Antibody mutations at a helical surface of a heavy metal-associated domain

The surface this antibody Fv covers on the heavy metal-associated domain protein from Subdoligranulum is mostly helical, with arginines and lysines set among small and nonpolar residues. All structures here are computed, and every statement about binding is a prediction from a modeled interface, not a measurement.

Target: MPDDTGGRQHRRFPTTNKNQEDRILMKKMMKVEGMHCAGCSGRLKRLLEALPAVESAAADHAAGTAEVTLKSDLSADALKATVEKAGFTLVSVESAG

Starting design: VH: EVQLVQSGAEVKKPGSSVKVSCKASGGTISNYIVSWVRQAPGQGLEWMGGYNLASGTINYAQKFQGRVTITADESTSTAYMELSSLRSEDTAVYYCARSPDIPEEDAGDDPNWFAYWGQGTLVTVSS VL: DIQMTQSPSSLSASVGDRVTITCRASQSIMSFFNWYQQKPGKAPKLLIYDALLLQSGVPSRFSGSGSGTDFTLTISSLQPEDFATYYCQQEKSFPLTFGQGTKLEIK

Co-folded model of the target and the binder:
Amino acid sequence: MPDDTGGRQHRRFPTTNKNQEDRILMKKMMKVEGMHCAGCSGRLKRLLEALPAVESAAADHAAGTAEVTLKSDLSADALKATVEKAGFTLVSVESAG
Amino acid sequence: EVQLVQSGAEVKKPGSSVKVSCKASGGTISNYIVSWVRQAPGQGLEWMGGYNLASGTINYAQKFQGRVTITADESTSTAYMELSSLRSEDTAVYYCARSPDIPEEDAGDDPNWFAYWGQGTLVTVSS
Amino acid sequence: DIQMTQSPSSLSASVGDRVTITCRASQSIMSFFNWYQQKPGKAPKLLIYDALLLQSGVPSRFSGSGSGTDFTLTISSLQPEDFATYYCQQEKSFPLTFGQGTKLEIK
């Protein structure tokens, strides 16, 4: 069973260190209060994406959530500061990976 | 590169109308907001209204409601602003400006800063 | 309507100075706030959007700060080409409104 590649739990096999050049991007999921319109979520997305550690961001005003995909570690305090600069309240942060 | 080219200067009498054009060079009218902003001599900037080409929604400042009409012609990539019942205080430079593109994945986020501006059109209203 | 009040109305400064210009909104606009530069006889040019973010092509000596009602534009080391009038603008609600402008004169 050669390849799949990929390298995960084991049931298998051996694709492990060949992906070391592929970075594992961390995701953090946020609950955010105060986003009452699509313009609110769009602005939060742009402010989050301006952070050097952030690869990409999304925000959903209807769900009251935001997500960042990170190039490098980013503290919950830095996320809170950015959410507050946008005019909203960060309720919680969870890592997803 | 985005360029907005406006029609030339006009001299008008009170009570008449003016229609200023704003042509987007190098492309078609697309998913953004076209806005009109005027500046009287020696004065600041005054937003008149905007046409959200993505949603089809048009908003006018209440001060101009009933006198201003903003339209667009996709086939010529040209937006227009018509101001009727002109008065001497309507003497100003009239700018068209546009927003950044409205991203598809952020539907309903309609950023409304003026990323690109036309060169301005002087409209002089005098007897 | 949301009123935008700039301070000062004008100022003079020397090349190399750090300059700050402030803008206050009559009610909270969160970060729905932008800065423009206008030179005589020219259209305005966007400098800062979302209160904080530098527009592409704008020199890094320009920066924005603030949220809510109080906003600041900073020029960290004034250059001769920065002689202009600066306008703030809110986009939180219609009608969109500008501050009255701040004229920056170079000594």

Binder residues are marked HC (heavy chain) or LC (light chain), and unmarked residues belong to the target. Numbering is sequential along each chain.

Initially, HC D109 in CDR-H3 lies against A38, G39 and G42 and forms a salt bridge with R46, which HC W113 also contacts. LC F32 in CDR-L1 covers G39, C40 and R43. In CDR-L2, LC D50 pairs with R43 and R46, LC L52 meets L47 and K85, and LC L53 meets R46 and L47. LC E91 in CDR-L3 also pairs with R43. Each candidate is built from and compared with the template, the best design so far.

With LC F32K, predicted binding is weaker. The phenylalanine rests on G39, C40 and R43, whereas the lysine variant cannot be placed reliably on the target. A positive charge beside R43 is a plausible cause.

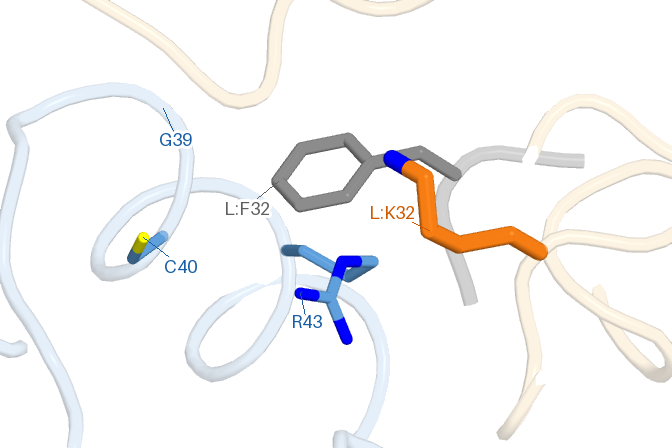
LC F32K beside G39, C40 and R43, with the old side chain gray, the new one orange and target residues blue. Only one of the repeated predictions is pictured each time, with dashes for its possible hydrogen bonds; the discussion ignores those that don't recur across predictions.

HC D109T + HC W113F + LC S31L is predicted to bind more tightly and becomes the template. The threonine keeps contact with A38 and G42 but gives up G39 and the R46 salt bridge, and the smaller phenylalanine only grazes R46. In CDR-L1, leucine settles against L47 and A86, which serine hardly reached, while HC D106 gains a salt bridge to K45. The new nonpolar and charged contacts may outweigh the losses, but this candidate cannot separate the mutations.

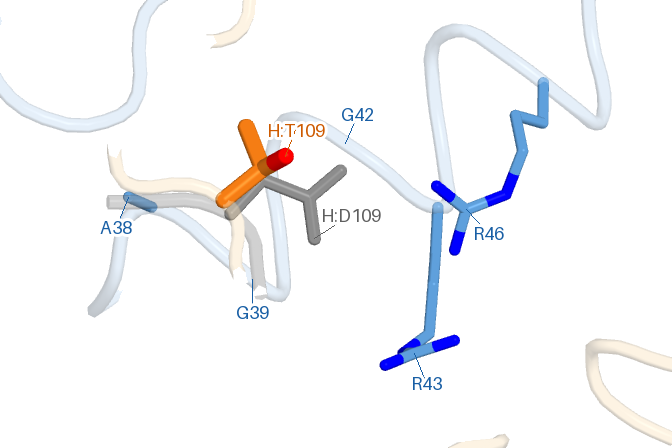
HC D109T with target A38, G39, G42, R43 and R46.

LC F94K is predicted to strengthen binding and is carried forward. Neither residue at this CDR-L3 position contacts the target consistently. A salt bridge appears between HC E105 and K45, so the effect may be indirect, but local contacts do not explain it.

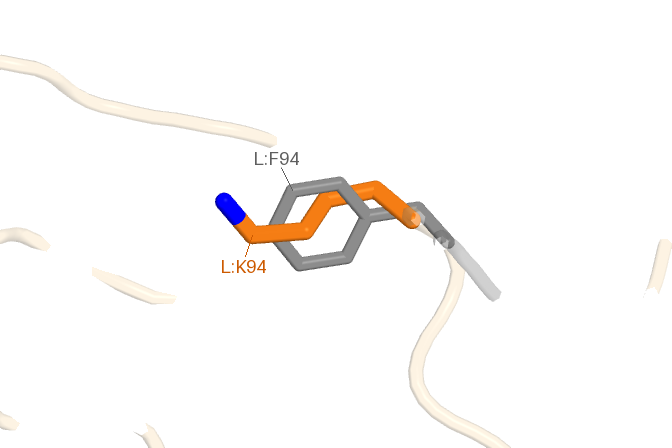
LC F94K, with no target residue near enough to draw.

Computed binding goes down sharply with LC L53E. Leucine lies against R46 and L47, and the glutamate variant has no dependable modeled arrangement. Although an acid might seem to suit R46, this spot probably needs a nonpolar partner for L47 and the arginine's hydrocarbon stem.

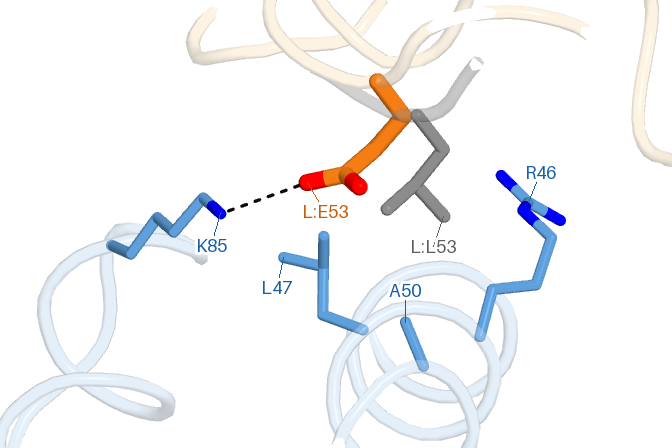
LC L53E with target R46, L47, A50 and K85.

HC F113V + LC Y49M + LC L53D is predicted to bind much more weakly. In the template, HC F113 and LC L53 both lean on R46, and framework residue LC Y49 brushes it. The new complex is too uncertain to interpret. Thinning the cover around R46 and putting a charge beside L47 could both contribute.

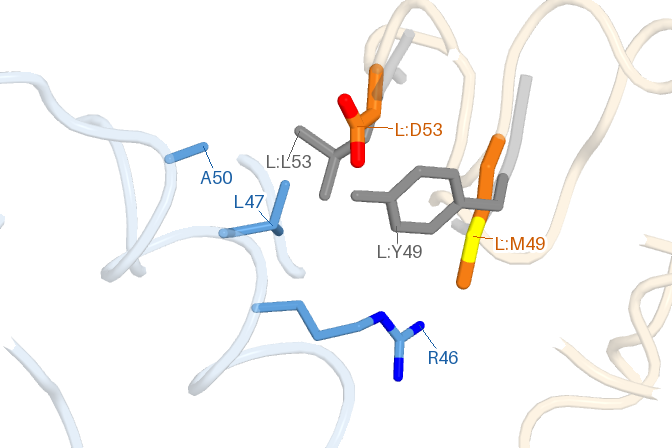
LC L53D and LC Y49M with target R46, L47 and A50.

The reversion LC L31S is computed to be unfavorable. Leucine's contact with A86 gives way to a serine contact with R43, and LC E91 loses both its packing and its salt bridge with R43. This isolates one of the earlier mutations and suggests that a nonpolar side chain reaching A86 is useful in itself.

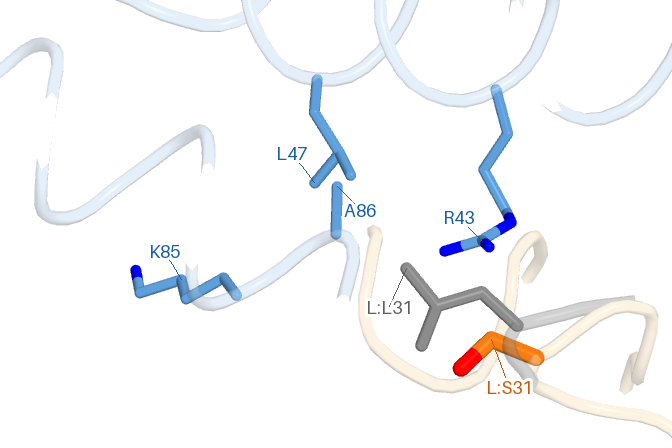
LC L31S with target R43, L47, K85 and A86.

For LC L53Y, predicted binding is far weaker. Replacing the leucine against R46 and L47 leaves the antibody's placement unresolved. Tyrosine adds no charge, so its bulk, flat ring or hydroxyl may fit poorly here.

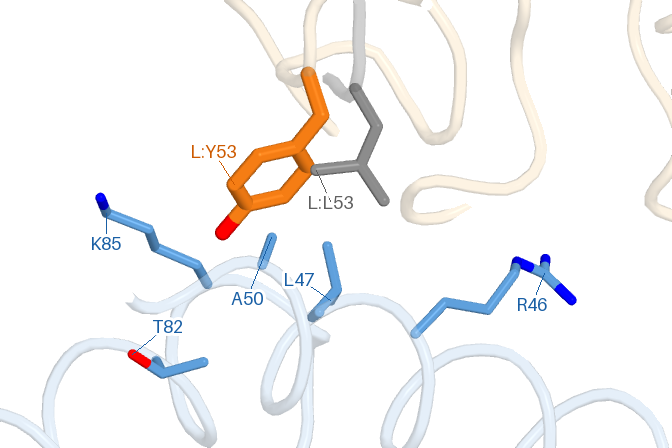
LC L53Y with target R46, L47, A50, T82 and K85.

LC F32W + LC L52P is predicted to weaken binding greatly. The original residues cover G39, C40 and R43 on one side and L47 and K85 on the other, and no trustworthy complex emerges after their replacement. Tryptophan may crowd the helix, or proline may distort CDR-L2.

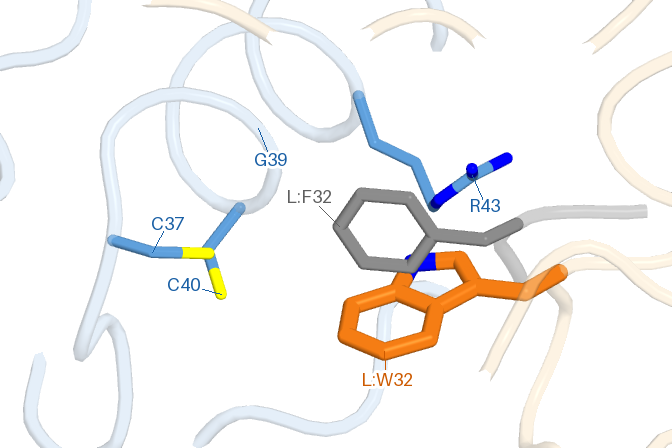
LC F32W with target C37, G39, C40 and R43.

With LC L31I + LC F32G, computed binding goes up, and this candidate becomes the template. Isoleucine reaches R43 and L47 as well as A86, while glycine gives up the ring's contacts and only skims R43. Neighboring LC M30 now meets F88. The HC E105 bridge to K45, the LC D50 bridge to R43 and the packing of LC E91 against R43 are lost. Removing the ring may let CDR-L1 settle onto nonpolar surface, though neither mutation can be credited alone.

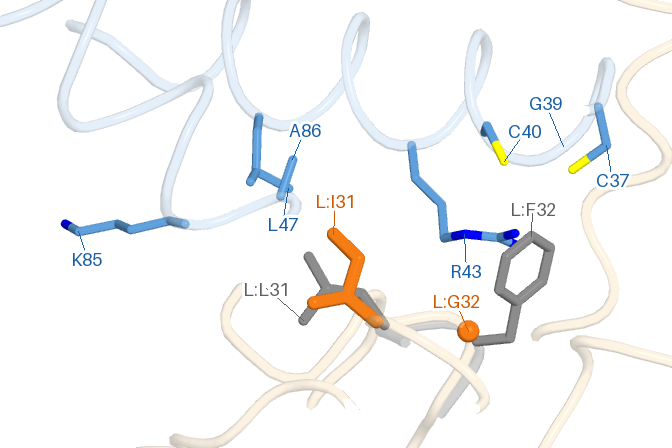
LC L31I + LC F32G with target C37, G39, C40, R43, L47, K85 and A86.

LC L53F is computed to be strongly unfavorable. The leucine's fit against R46 and L47 gives way to an uncertain binding mode. Because phenylalanine is nonpolar and lacks tyrosine's hydroxyl, size or shape is the likelier difficulty for both rings.

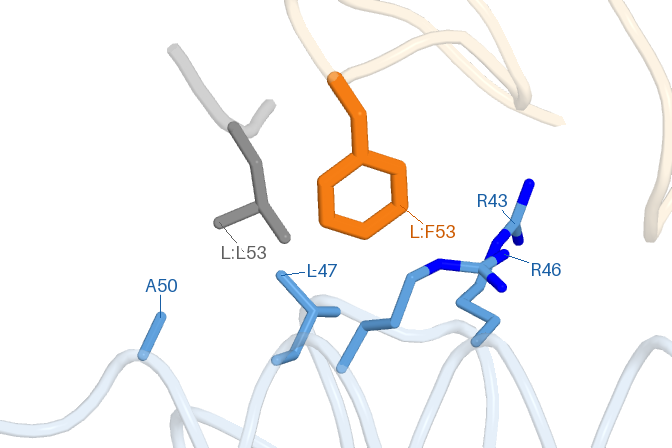
LC L53F with target R43, R46, L47 and A50.

Predicted binding is much weaker for HC T109S + HC F113K + LC G32S. The template's threonine contacts A38 and G42, its phenylalanine contacts R46, and its glycine sits close to R43, but the new contacts cannot be assigned reliably. Lysine near R46 could be repulsive, although the lost threonine methyl or the added light-chain serine could also matter.

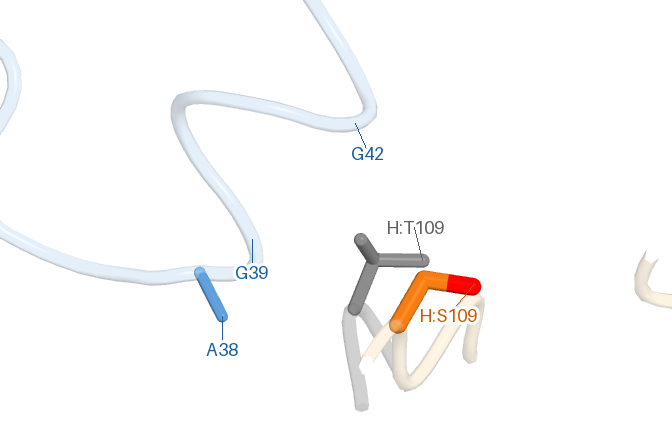
HC T109S, laid onto the template's pose, with target A38, G39 and G42.

HC D106R + HC G108R + LC L52M is predicted to bind far more weakly. HC R106 loses the aspartate's salt bridge to K45 and finds no stable partner. HC R108, like the glycine before it, only brushes A38, and methionine retains the leucine's contacts with L47 and K85. The antibody shifts, and HC T109 loses A38. Charge reversal beside K45 is a likely contributor, though it is not isolated.

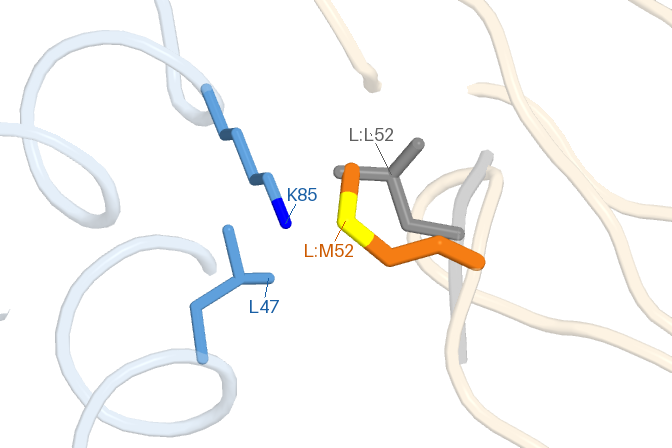
LC L52M with target L47 and K85.

LC D50R sends computed binding steeply down. The aspartate lies against R43 and L47 and forms a salt bridge with R46, while the arginine variant finds no well-defined position. The mutation probably exchanges attraction for repulsion between the target's arginines.

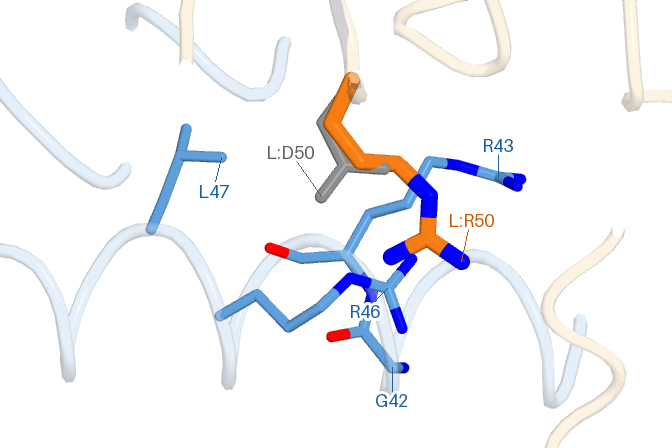
LC D50R, laid onto the template's pose, with target G42, R43, R46 and L47.

HC P111I is predicted to weaken binding. Both residues make only glancing contact with R46, but HC T109 loses its contact with G42. Proline may therefore serve mainly to hold CDR-H3 in shape.

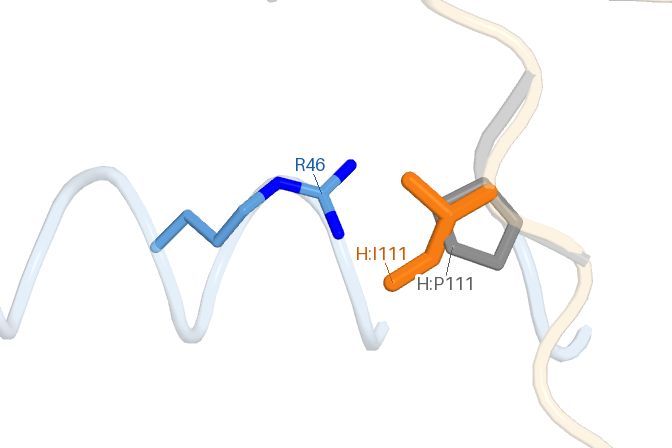
HC P111I beside target R46, with the old binder laid onto the new pose.

With HC P111F, predicted binding is much weaker. The ring makes fuller contact with R46 than proline does, and HC E105 regains its bridge to K45, yet HC T109 again leaves G42. The added contacts apparently cannot make up for an altered loop, although the contacts do not explain why the penalty exceeds isoleucine's.

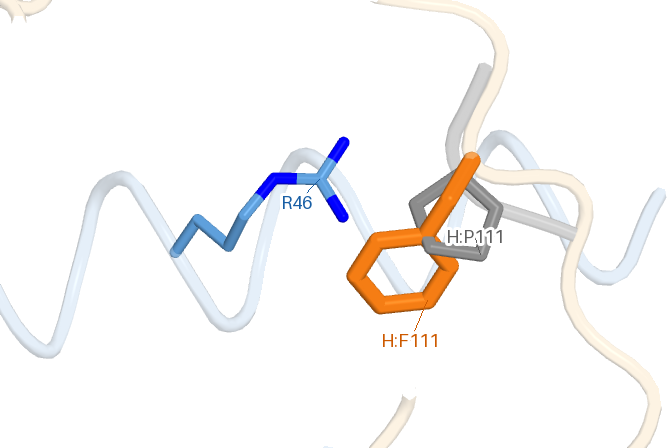
HC P111F beside target R46.

LC I31V leaves predicted binding essentially unchanged, and the template keeps isoleucine. The shorter valine holds R43 and A86 but loses L47, while LC L53 gains contact with A50. Either branched nonpolar side chain seems adequate.

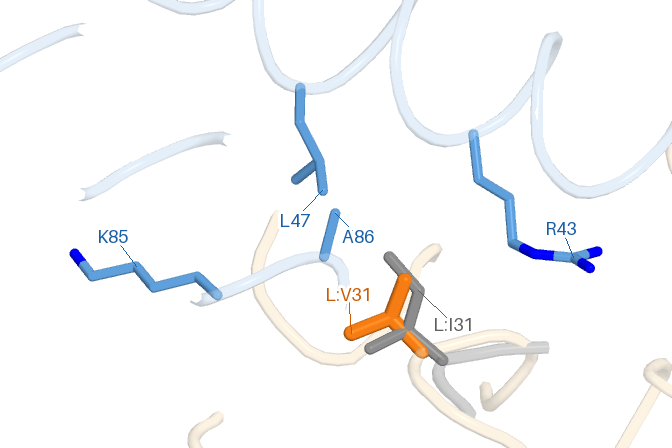
LC I31V with target R43, L47, K85 and A86.

The best design overall carries HC D109T + HC W113F + LC S31I + LC F32G + LC F94K. It is predicted to bind far more tightly than the starting design, and its interface is modeled with confidence.

Final design: VH: EVQLVQSGAEVKKPGSSVKVSCKASGGTISNYIVSWVRQAPGQGLEWMGGYNLASGTINYAQKFQGRVTITADESTSTAYMELSSLRSEDTAVYYCARSPDIPEEDAGTDPNFFAYWGQGTLVTVSS VL: DIQMTQSPSSLSASVGDRVTITCRASQSIMIGFNWYQQKPGKAPKLLIYDALLLQSGVPSRFSGSGSGTDFTLTISSLQPEDFATYYCQQEKSKPLTFGQGTKLEIK

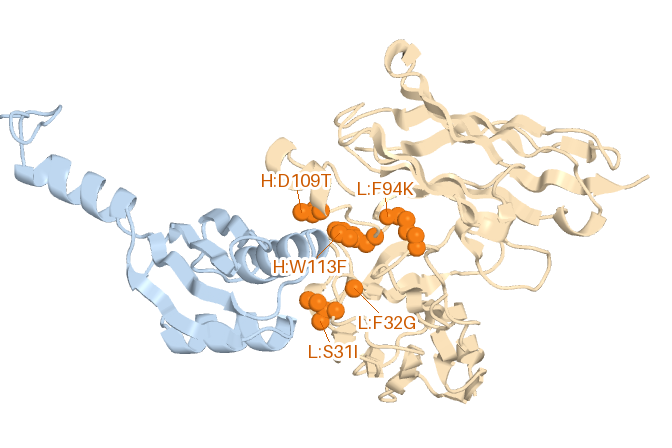
The final complex, with the target pale blue, the binder pale orange and side chains that differ from the start as orange spheres.

For this target, the predictions favor acidic partners for the basic residues and compact nonpolar side chains around L47 and A86. LC D50 pairs with R46, LC E91 with R43 and HC D106 with K45. The nonpolar contacts come from isoleucine or valine at LC 31, leucines at LC 52 and LC 53, and LC M30 against C40 and F88, with glycine at LC 32 favored in combination with LC I31. In CDR-H3, HC T109 covers A38 and G42 and HC F113 covers R46, though neither is tested alone, and proline is preferred at HC 111.

The predictions disfavor acidic or aromatic residues at LC 53, bulky replacements for HC P111, and positive charges facing R43, K45 or R46. The favorable lysine at LC 94 makes no lasting target contact, so the caution about positive charge applies to positions that face this basic surface.